# Side-chain swaps in a minibinder against a GntR-type HTH protein

The starting design is a 75-residue minibinder that lays two helices against an HTH gntR-type domain-containing protein from Bacillales.

Target sequence: MGLSIDKMNVNGTISSEIVRMIKDNLLNGTLKPGDKLPTEKELMEQIGVSRTPVREAVKTLEAIGVIQIKRGEGMFITNNVSHFTLNPLIFSLIMHSHDMEEMIKFRQHFEVLLMNMIITQKQTDIHPIEKVYQSQTERMQPELSPEELVEIDLEFHYAVLEATNNPFVIEIGKTIYEIIKPKMIHFKNSQNIERTLATHKYYLDLISGKHEFNSSTIVQHMIKNNEEMVNE

Starting binder: LNVDPSKFTPKTIEKLKQVLRSFRREVRETLKMRGKISQKEFNNRLMKAVAIFNIDIHLVLEEFVAEQAAAEAAS

This is the structural model for those sequences.
């Protein structure tokens, strides 16, 4: 595999130009998923640059998941989607939202969808959700950090997602929670623990058939519980 | 990269939007090929599109960080 530095622009960092060369070779088809890259030494020689910018470019490409370094075998263009660092769906959602209010509104309706899916699926096993709720009543303690409280909080939501057994729903839901998580941490404290547990209990009772399913009522309940994140 | 999206310039925002548009176009073109190419080739086209997306976002953000650093040094 030959790379050219004929078009290399010294106005940027040399490392950035090496990354651009890899992009250009992917675009023109010279590099394909799974292909082996030249070694760092070979890149230095072919491009005519020192080791430092080559190593920086390799480190960057590995960090964003474009290449995979396999010990004893070399460097390869990744052929496994799970190795990419940046999720285009996440970036698309971020670029179309100027504040968190629209994302939180979307979450509210998405959670109604989750409840409806679980209630209407005859073979849904809600026991994992019940176990997570039980665990939360014991683990959510006032002395925990906001980060710890949010991690515990999210376990309930992930259990609900998993219970749908729908890979599209699970992936979208995890993405929503990744985006909202920093705001959850910002507002989480010992004073919300009771409200969090009450909300999770309400959801559990709803999916167990103890409450009549009414999407408007469910949304209103969620609006009240998220008011501080939306308004602050 | 440690970036604050609230500090993005209109130039940076437009570049990020262009990256997203290019990615979406490539996915759309690849979807049109479903049933006309092998599953392996279909998957390779999608993998390539995601690789390009990750590279392009990184390059845009790297440029933004460099521009912010230059602006701070000049002030």
């Amino acid at each position: 595999m030959g790379l050219s530095i004929d078009k290399m622009n010294v106005n940027g960092t040399i490392s950035s130009e090496i990354v651009r060369m890899i992009k250009d070779n992917l675009l023109n088809g010279t590099l394909k998923p799974g292909d082996k890259l030249p070694t760092e030494k070979e890149l230095m020689e072919q491009i005519g640059v020192s080791r430092t910018p080559v190593r920086e470019a390799v480190k960057t490409l590995e960090a964003i998941g474009v290449i995979q370094i396999k010990r004893g075998e070399g460097m390869f263009i990744t052929n496994n989607v799970s190795h990419f660092t940046l999720n285009p769906l996440i970036f698309s959602l971020i670029m179309h939202s100027h504040d968190m209010e629209e994302m939180i509104k979307f979450r509210q309706h998405f959670e109604v969808l989750l409840m409806n899916m679980i209630i209407t699926q005859k073979q849904t096993d809600i026991h994992p959700i019940e176990k997570v709720y039980q665990s939360q009543t014991e683990r959510m303690q006032p002395e925990l950090s906001p980060e710890e409280l949010v991690e515990i909080d999210l376990e309930f939501h992930y259990a609900v997602l998993e219970a749908t057994n729908n890979p599209f729903v699970i992936e979208i839901g995890k993405t929503i929670y990744e985006i909202i998580k920093p705001k959850m941490i910002h507002f989480k404290n010992s004073q919300n623990i009771e409200r969090t547990l009450a909300t999770h209990k309400y959801y559990l009772d709803l999916i167990s058939g103890k409450h009549e399913f009414n999407s408007s009522t469910i949304v209103q309940h969620m609006i009240k519980n998220n008011e501080e994140m939306v308004n602050e | 990269l440690n970036v604050d999206p609230s500090k993005f310039t209109p130039k940076t925002i437009e570049k990020l939007k262009q990256v997203l548009r290019s990615f979406r176009r490539e996915v759309r073109e690849t979807l049109k090929m479903r049933g006309k190419i092998s599953q392996k080739e279909f998957n390779n086209r999608l993998m390539k599109a995601v690789a390009i997306f990750n590279i392009d976002i990184h390059l845009v953000l790297e440029e933004f960080v460099a521009e912010q650093a230059a602006a701070e040094a000049a002030s």

Binder helix 2 supplies most of the interface. Its Met47, Ala51, Ile52 and Ile55 cover a surface that includes target Leu26, Leu27, Pro33, Val66 and Phe84, and its Asp56 forms a salt bridge with target Lys23. Helix 1 rests on target Pro88, Phe91, Ser92 and Met95. All structures and outcomes here are computed, so experiments might show something different. Each mutant is built on and compared with the incumbent, the best design so far.

(1) K40E leaves predicted affinity about the same. Neither lysine nor glutamate at this helix 2 position keeps steady contact with the target, which probably explains why reversing the charge matters so little. The starting design remains the incumbent.

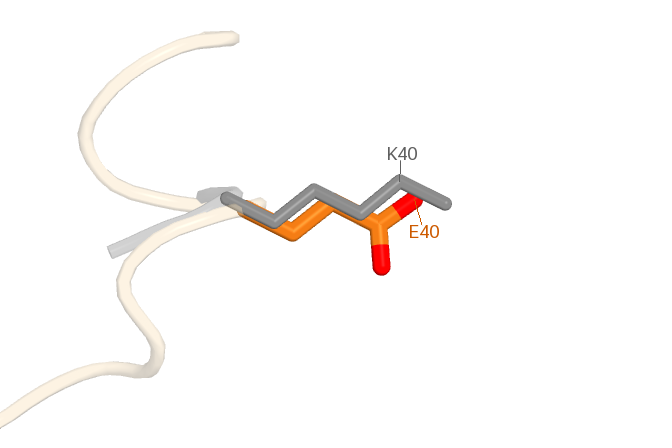
K40E, with the old side chain gray and the new one orange; target residues, blue in close-ups, are too distant to appear here. Throughout, dashed lines are the polar contacts of just the one model drawn; the text counts only contacts that most of the models share.

(2) N44L/I52Q is strongly disfavored by the calculation. In the incumbent's helix 2, Asn44 touches target Pro33, and Ile52 nestles against target Lys23, Leu26 and Leu27. The mutant cannot be placed reliably on the target, so its contacts are unknown. A polar glutamine plausibly suits the two leucines poorly, but the swaps are not tested separately. Both are discarded.

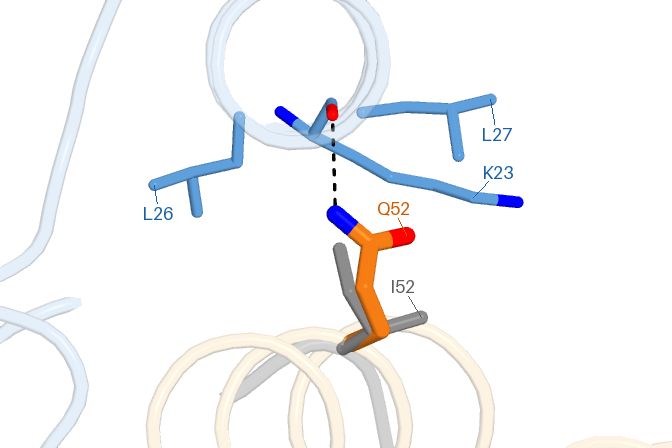
I52Q beside target Lys23, Leu26 and Leu27.

(3) F23Y is predicted to be harmless, though no improvement. Either ring at this helix 1 position leans on target Pro88, and the added hydroxyl finds no hydrogen-bond partner on the target. The binder keeps Phe23.

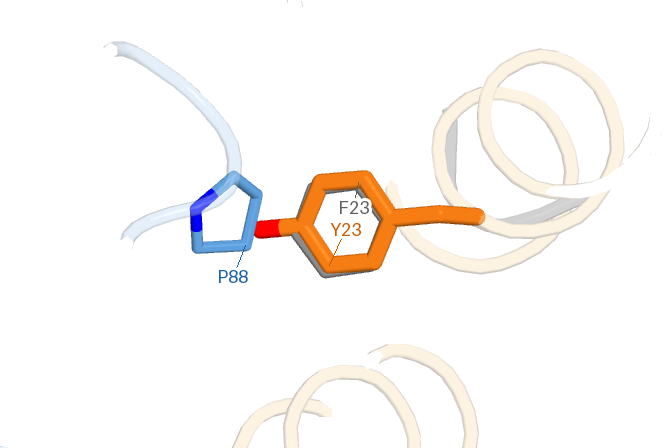
F23Y with target Pro88.

(4) With A51L, predicted affinity is higher. Alanine in helix 2 touches target Val66 and Phe84, whereas leucine spans Val66 and Leu26, likely filling this hydrophobic space more completely. Binder Met47 also gains target Thr78, while a few contacts lapse, including that of binder Ile55 with target Leu61. This mutant becomes the incumbent.

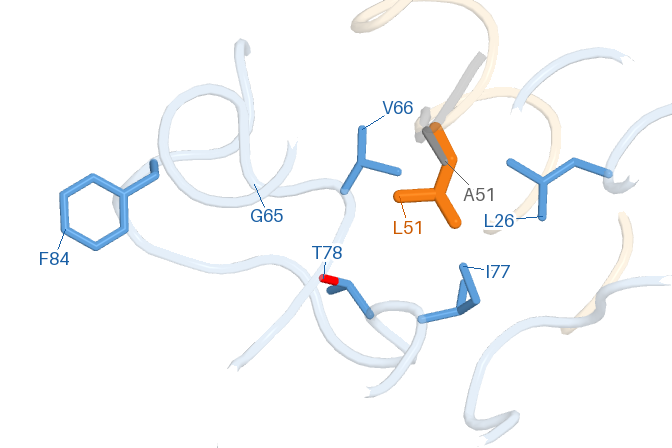
A51L among target residues including Leu26, Val66 and Phe84.

(5) N54L is computed to be unfavorable. Asn54, in binder helix 2, lies against target Thr85 and Leu86 and hydrogen-bonds to the Leu86 backbone. A leucine side chain cannot make that bond, and it meets target Val66 instead as the binder shifts. The exposed backbone seems to call for a polar partner, and the swap is dropped.

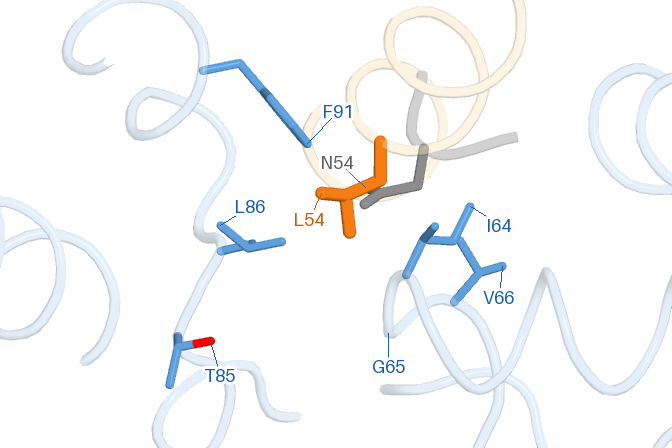
N54L near target Val66, Thr85 and Leu86.

(6) L20Y/M47I is neutral in the calculation. On helix 1, Tyr20 keeps leucine's contact with target Ser92 and adds Pro88, hydrogen-bonding to its backbone. On helix 2, the shorter Ile47 retains target Pro33 and Asn79 but gives up Thr78, Asn80 and Val81. A gain may offset a loss, or both changes may be minor. Neither is carried forward.

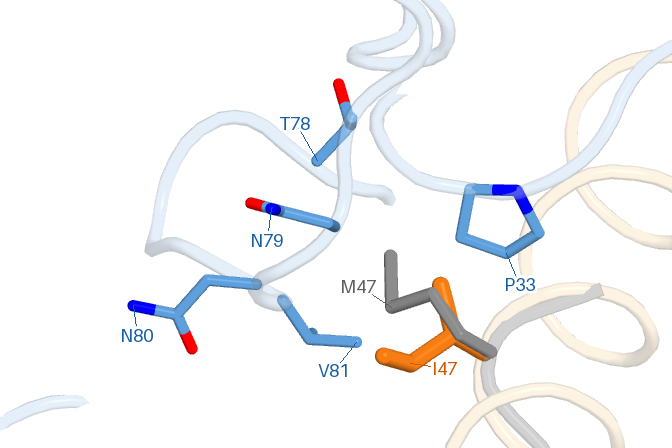
M47I with target Pro33 and Thr78 through Val81.

(7) R28L/N54K is favored by the calculation. Arg28 in helix 1 has no steady partner, but Leu28 settles among target Phe106, His109, Phe110 and Leu113, a largely nonpolar patch suited to leucine. Binder Lys54 still touches target Leu86 and exchanges asparagine's backbone bond for bonds to the backbone of Ile64 and Thr85. The binder repositions: helix 1 leaves target Pro88, Phe91 and Met95, its Leu20 meets target Met103, its Phe23 meets target Phe106, and its Arg24 forms a salt bridge with target Glu102. Either swap could drive the gain, and both join A51L in the new incumbent.

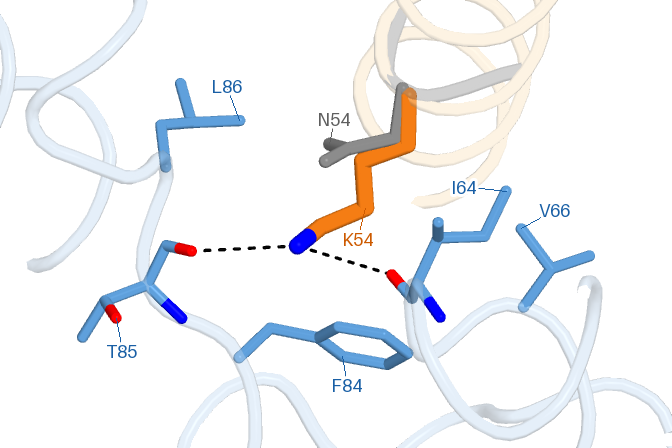
N54K, with the old binder laid onto the new pose, near target Ile64, Thr85 and Leu86.

(8) F23I/M47A lowers predicted affinity. Binder Met47 now reaches target Pro33, Thr78, Asn79, Phe84 and Phe168, of which alanine keeps only Pro33. Binder position 23 moves from target Phe106 to Pro88, and the salt bridge to target Glu102 breaks as helix 1 slides toward its earlier site. Lost bulk at either position could be responsible. The incumbent stands.

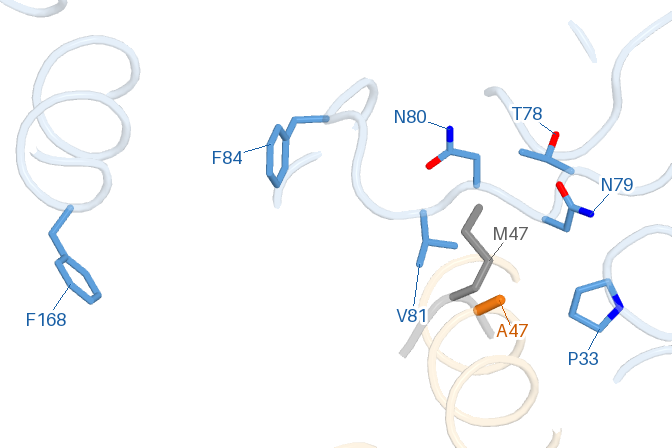
M47A amid target Pro33, Thr78, Asn79, Phe84 and Phe168.

(9) R24K/L28P is predicted to be very harmful. In helix 1, Lys24 still touches target Phe106 but lacks arginine's salt bridge to Glu102, and Pro28 loses the whole patch that leucine occupies. Proline also has no backbone NH and may distort the helix, which would fit neighboring Val27 losing target Phe110. The share of each swap is unresolved, and neither is kept.

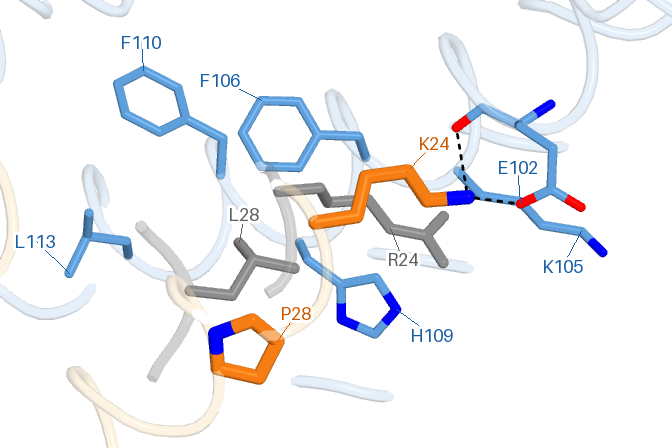
R24K/L28P facing target Glu102, Phe106, His109, Phe110 and Leu113.

(10) The calculation disfavors F8I/K54E. Phe8, in a binder loop, touches target Leu93, while Ile8 has no lasting contact. Binder Glu54 cannot donate lysine's hydrogen bonds to the backbone of target Ile64 and Thr85; it lies against Phe84 and bonds to Asn87 instead. The binder shifts and loses the salt bridge to target Glu102. Together with N54L, this suggests that position 54 needs a donor, although F8I may contribute. Both swaps are set aside.

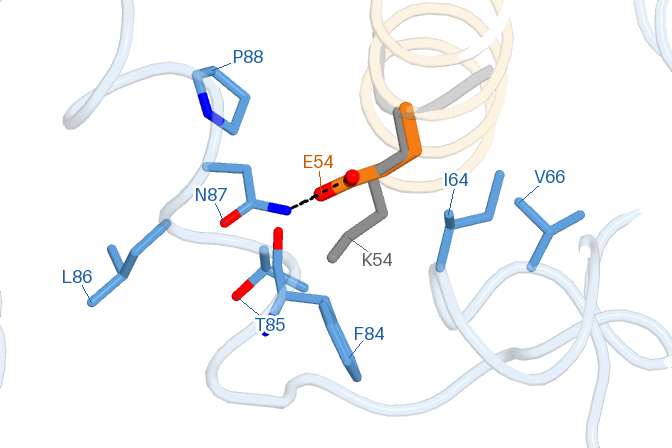
K54E with target Ile64, Phe84, Thr85 and Asn87.

(11) F8Y/F53V makes little difference to predicted affinity. Binder Tyr8 loses target Leu93, and position 53 in helix 2 trades target Leu86 and Ile90 for Phe91. Neither phenylalanine appears essential, perhaps because the loop contact is peripheral and valine still finds a nonpolar partner. The incumbent is unchanged.

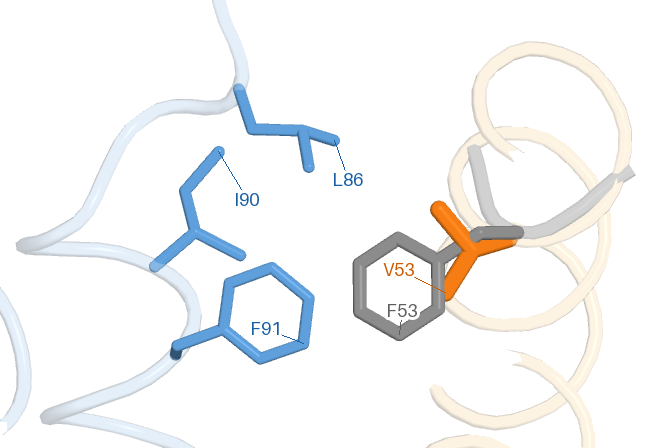
F53V near target Leu86, Ile90 and Phe91.

(12) L59M is computed to be neutral. Leucine, late in helix 2, touches target Val19 and Arg20, and methionine keeps only Arg20. A nonpolar side chain of similar size apparently serves about as well, and Leu59 stays in the binder.

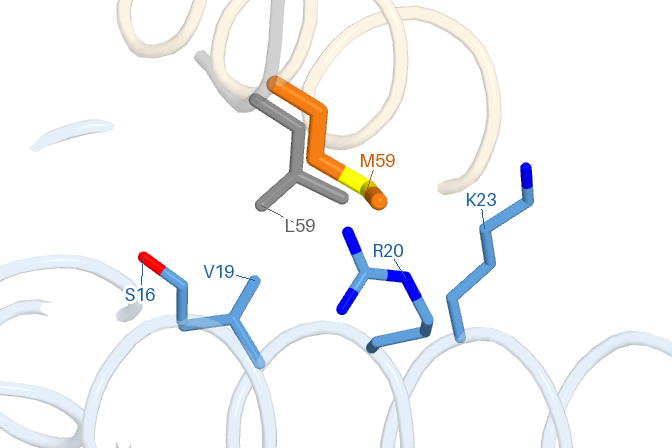
L59M beside target Ser16, Val19, Arg20 and Lys23.

(13) After A66K, predicted affinity is essentially unchanged. Alanine near the end of helix 2 has no steady target contact, whereas lysine hydrogen-bonds to target Thr13 and Ser16. Such bonds at the rim may only repay the cost of displacing water and ordering a flexible side chain. The swap is not adopted.

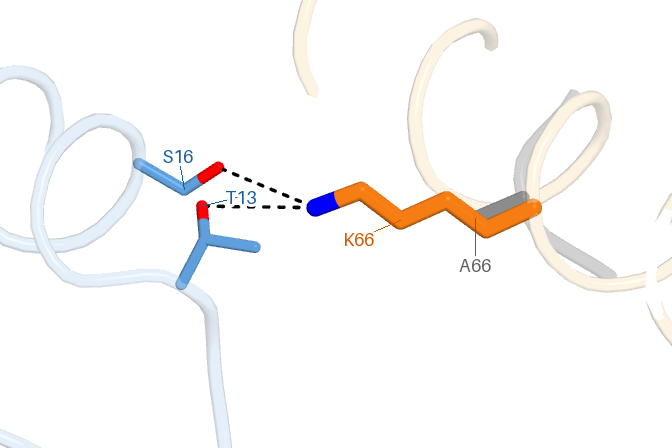
A66K with target Thr13 and Ser16.

(14) L46K is predicted to be harmful. Leu46 in helix 2 sits against target Phe168 and Ile172, and lysine holds neither, probably because a charge is costly to bury there. The binder moves, and helix 1 loses its contact with target Met103 and its salt bridge to Glu102. Leucine is retained.

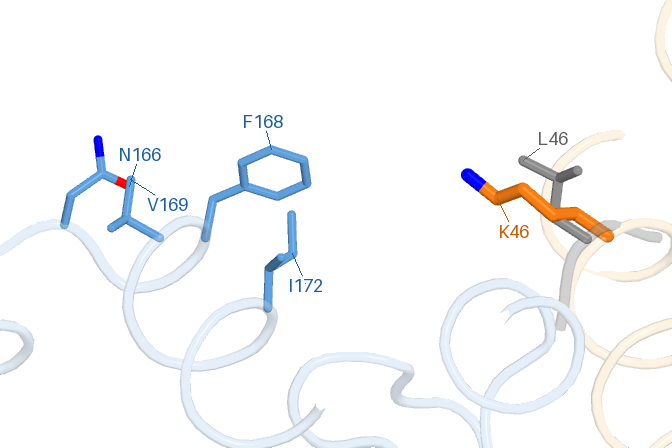
L46K facing target Asn166, Phe168, Val169 and Ile172.

(15) For F23M/M47A, predicted affinity is lower. Binder Met23 meets target Pro88 in place of Phe106, binder Ala47 keeps only target Pro33, and the shifted pose again lacks the Glu102 salt bridge. The resemblance to mutant 8 could reflect the shared M47A, but both mutants also remove the ring at position 23. Neither swap is kept.

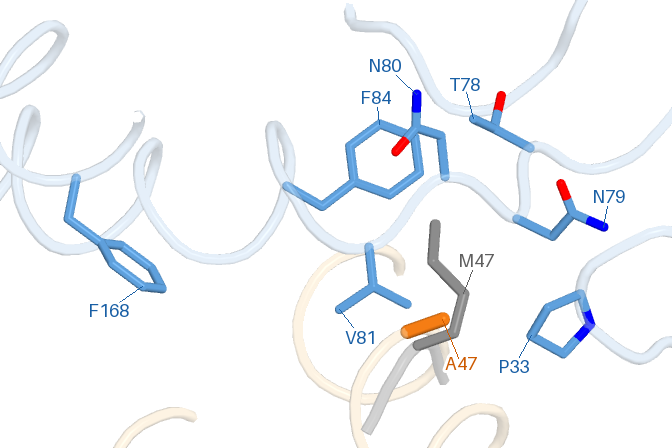
M47A with target residues including Pro33, Asn79, Phe84 and Phe168.

(16) N43F/E62N is unfavorable in the calculation. In helix 2, Phe43 stays beside target Asn166 and Phe168 but cannot make asparagine's hydrogen bond to Asn166. Binder Asn62 preserves glutamate's bond to target Ser16. Other contacts lapse, including binder Val27 with target Phe110 and binder Leu46 with target Ile172. The bulky ring may disturb the nearby fit, though the lost charge at position 62 could also matter. The incumbent remains.

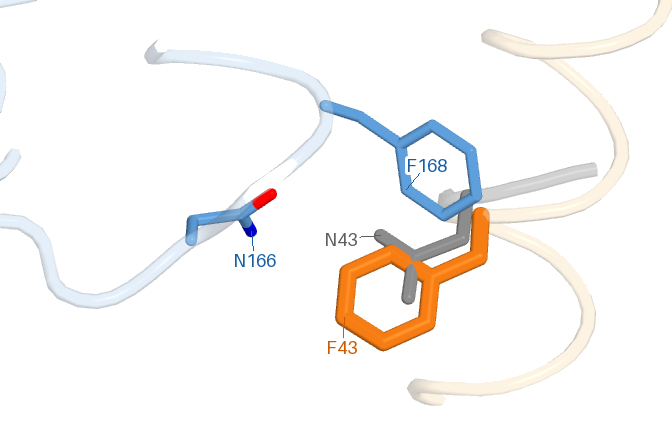
N43F next to target Asn166 and Phe168.

(17) With F23R, predicted affinity is far lower. The binder's phenylalanine lies against target Phe106, whereas arginine ends up on Pro88. As helix 1 moves, its Leu20 leaves target Met103 and its Arg24 loses both target Glu102 and Phe106. This single swap suggests that a charge fits the aromatic patch badly and that Phe23 helps hold the helix there. It is rejected.

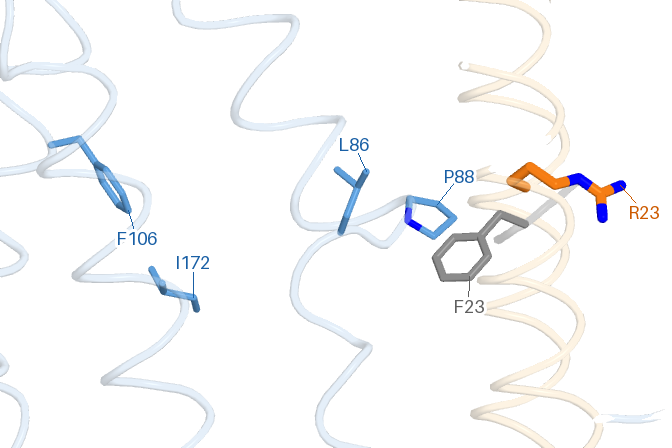
F23R among target Leu86, Pro88, Phe106 and Ile172.

The best design overall is mutant 7, which carries R28L/A51L/N54K relative to the start. Its predicted affinity is far higher than the starting design's, and its interface is modelled with confidence.

Final binder: LNVDPSKFTPKTIEKLKQVLRSFRREVLETLKMRGKISQKEFNNRLMKAVLIFKIDIHLVLEEFVAEQAAAEAAS

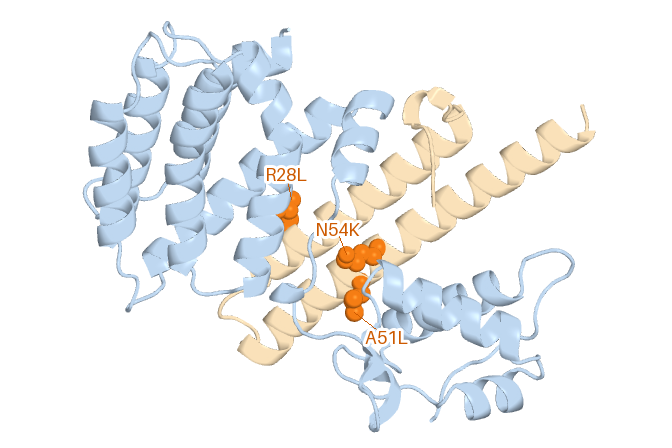
The final complex, with the target pale blue, the binder pale orange and the R28L/A51L/N54K side chains as orange spheres.

The predictions favor a binder that engages nonpolar surfaces with both helices. On helix 1, that means an aromatic Phe23 and aliphatic Val27 and Leu28 around target Phe106 and Phe110, with Arg24 pairing with target Glu102. On helix 2, it means sizeable hydrophobic side chains: Leu46 against target Phe168 and Ile172, Met47 between target Pro33 and Phe168, and Leu51 and Ile52 around target Leu26. Binder position 54 appears to need a hydrogen-bond donor for the target backbone, and Asn43 may be worth keeping for its bond to target Asn166.

The calculation disfavors positive charge at binder positions 23 and 46 and leucine at 54. Paired swaps also caution, less directly, against proline at 28, alanine at 47, glutamine at 52 and glutamate at 54. The swaps tried at 40, 53, 59 and 66 are tolerated without predicted benefit, even where they add hydrogen bonds at the rim.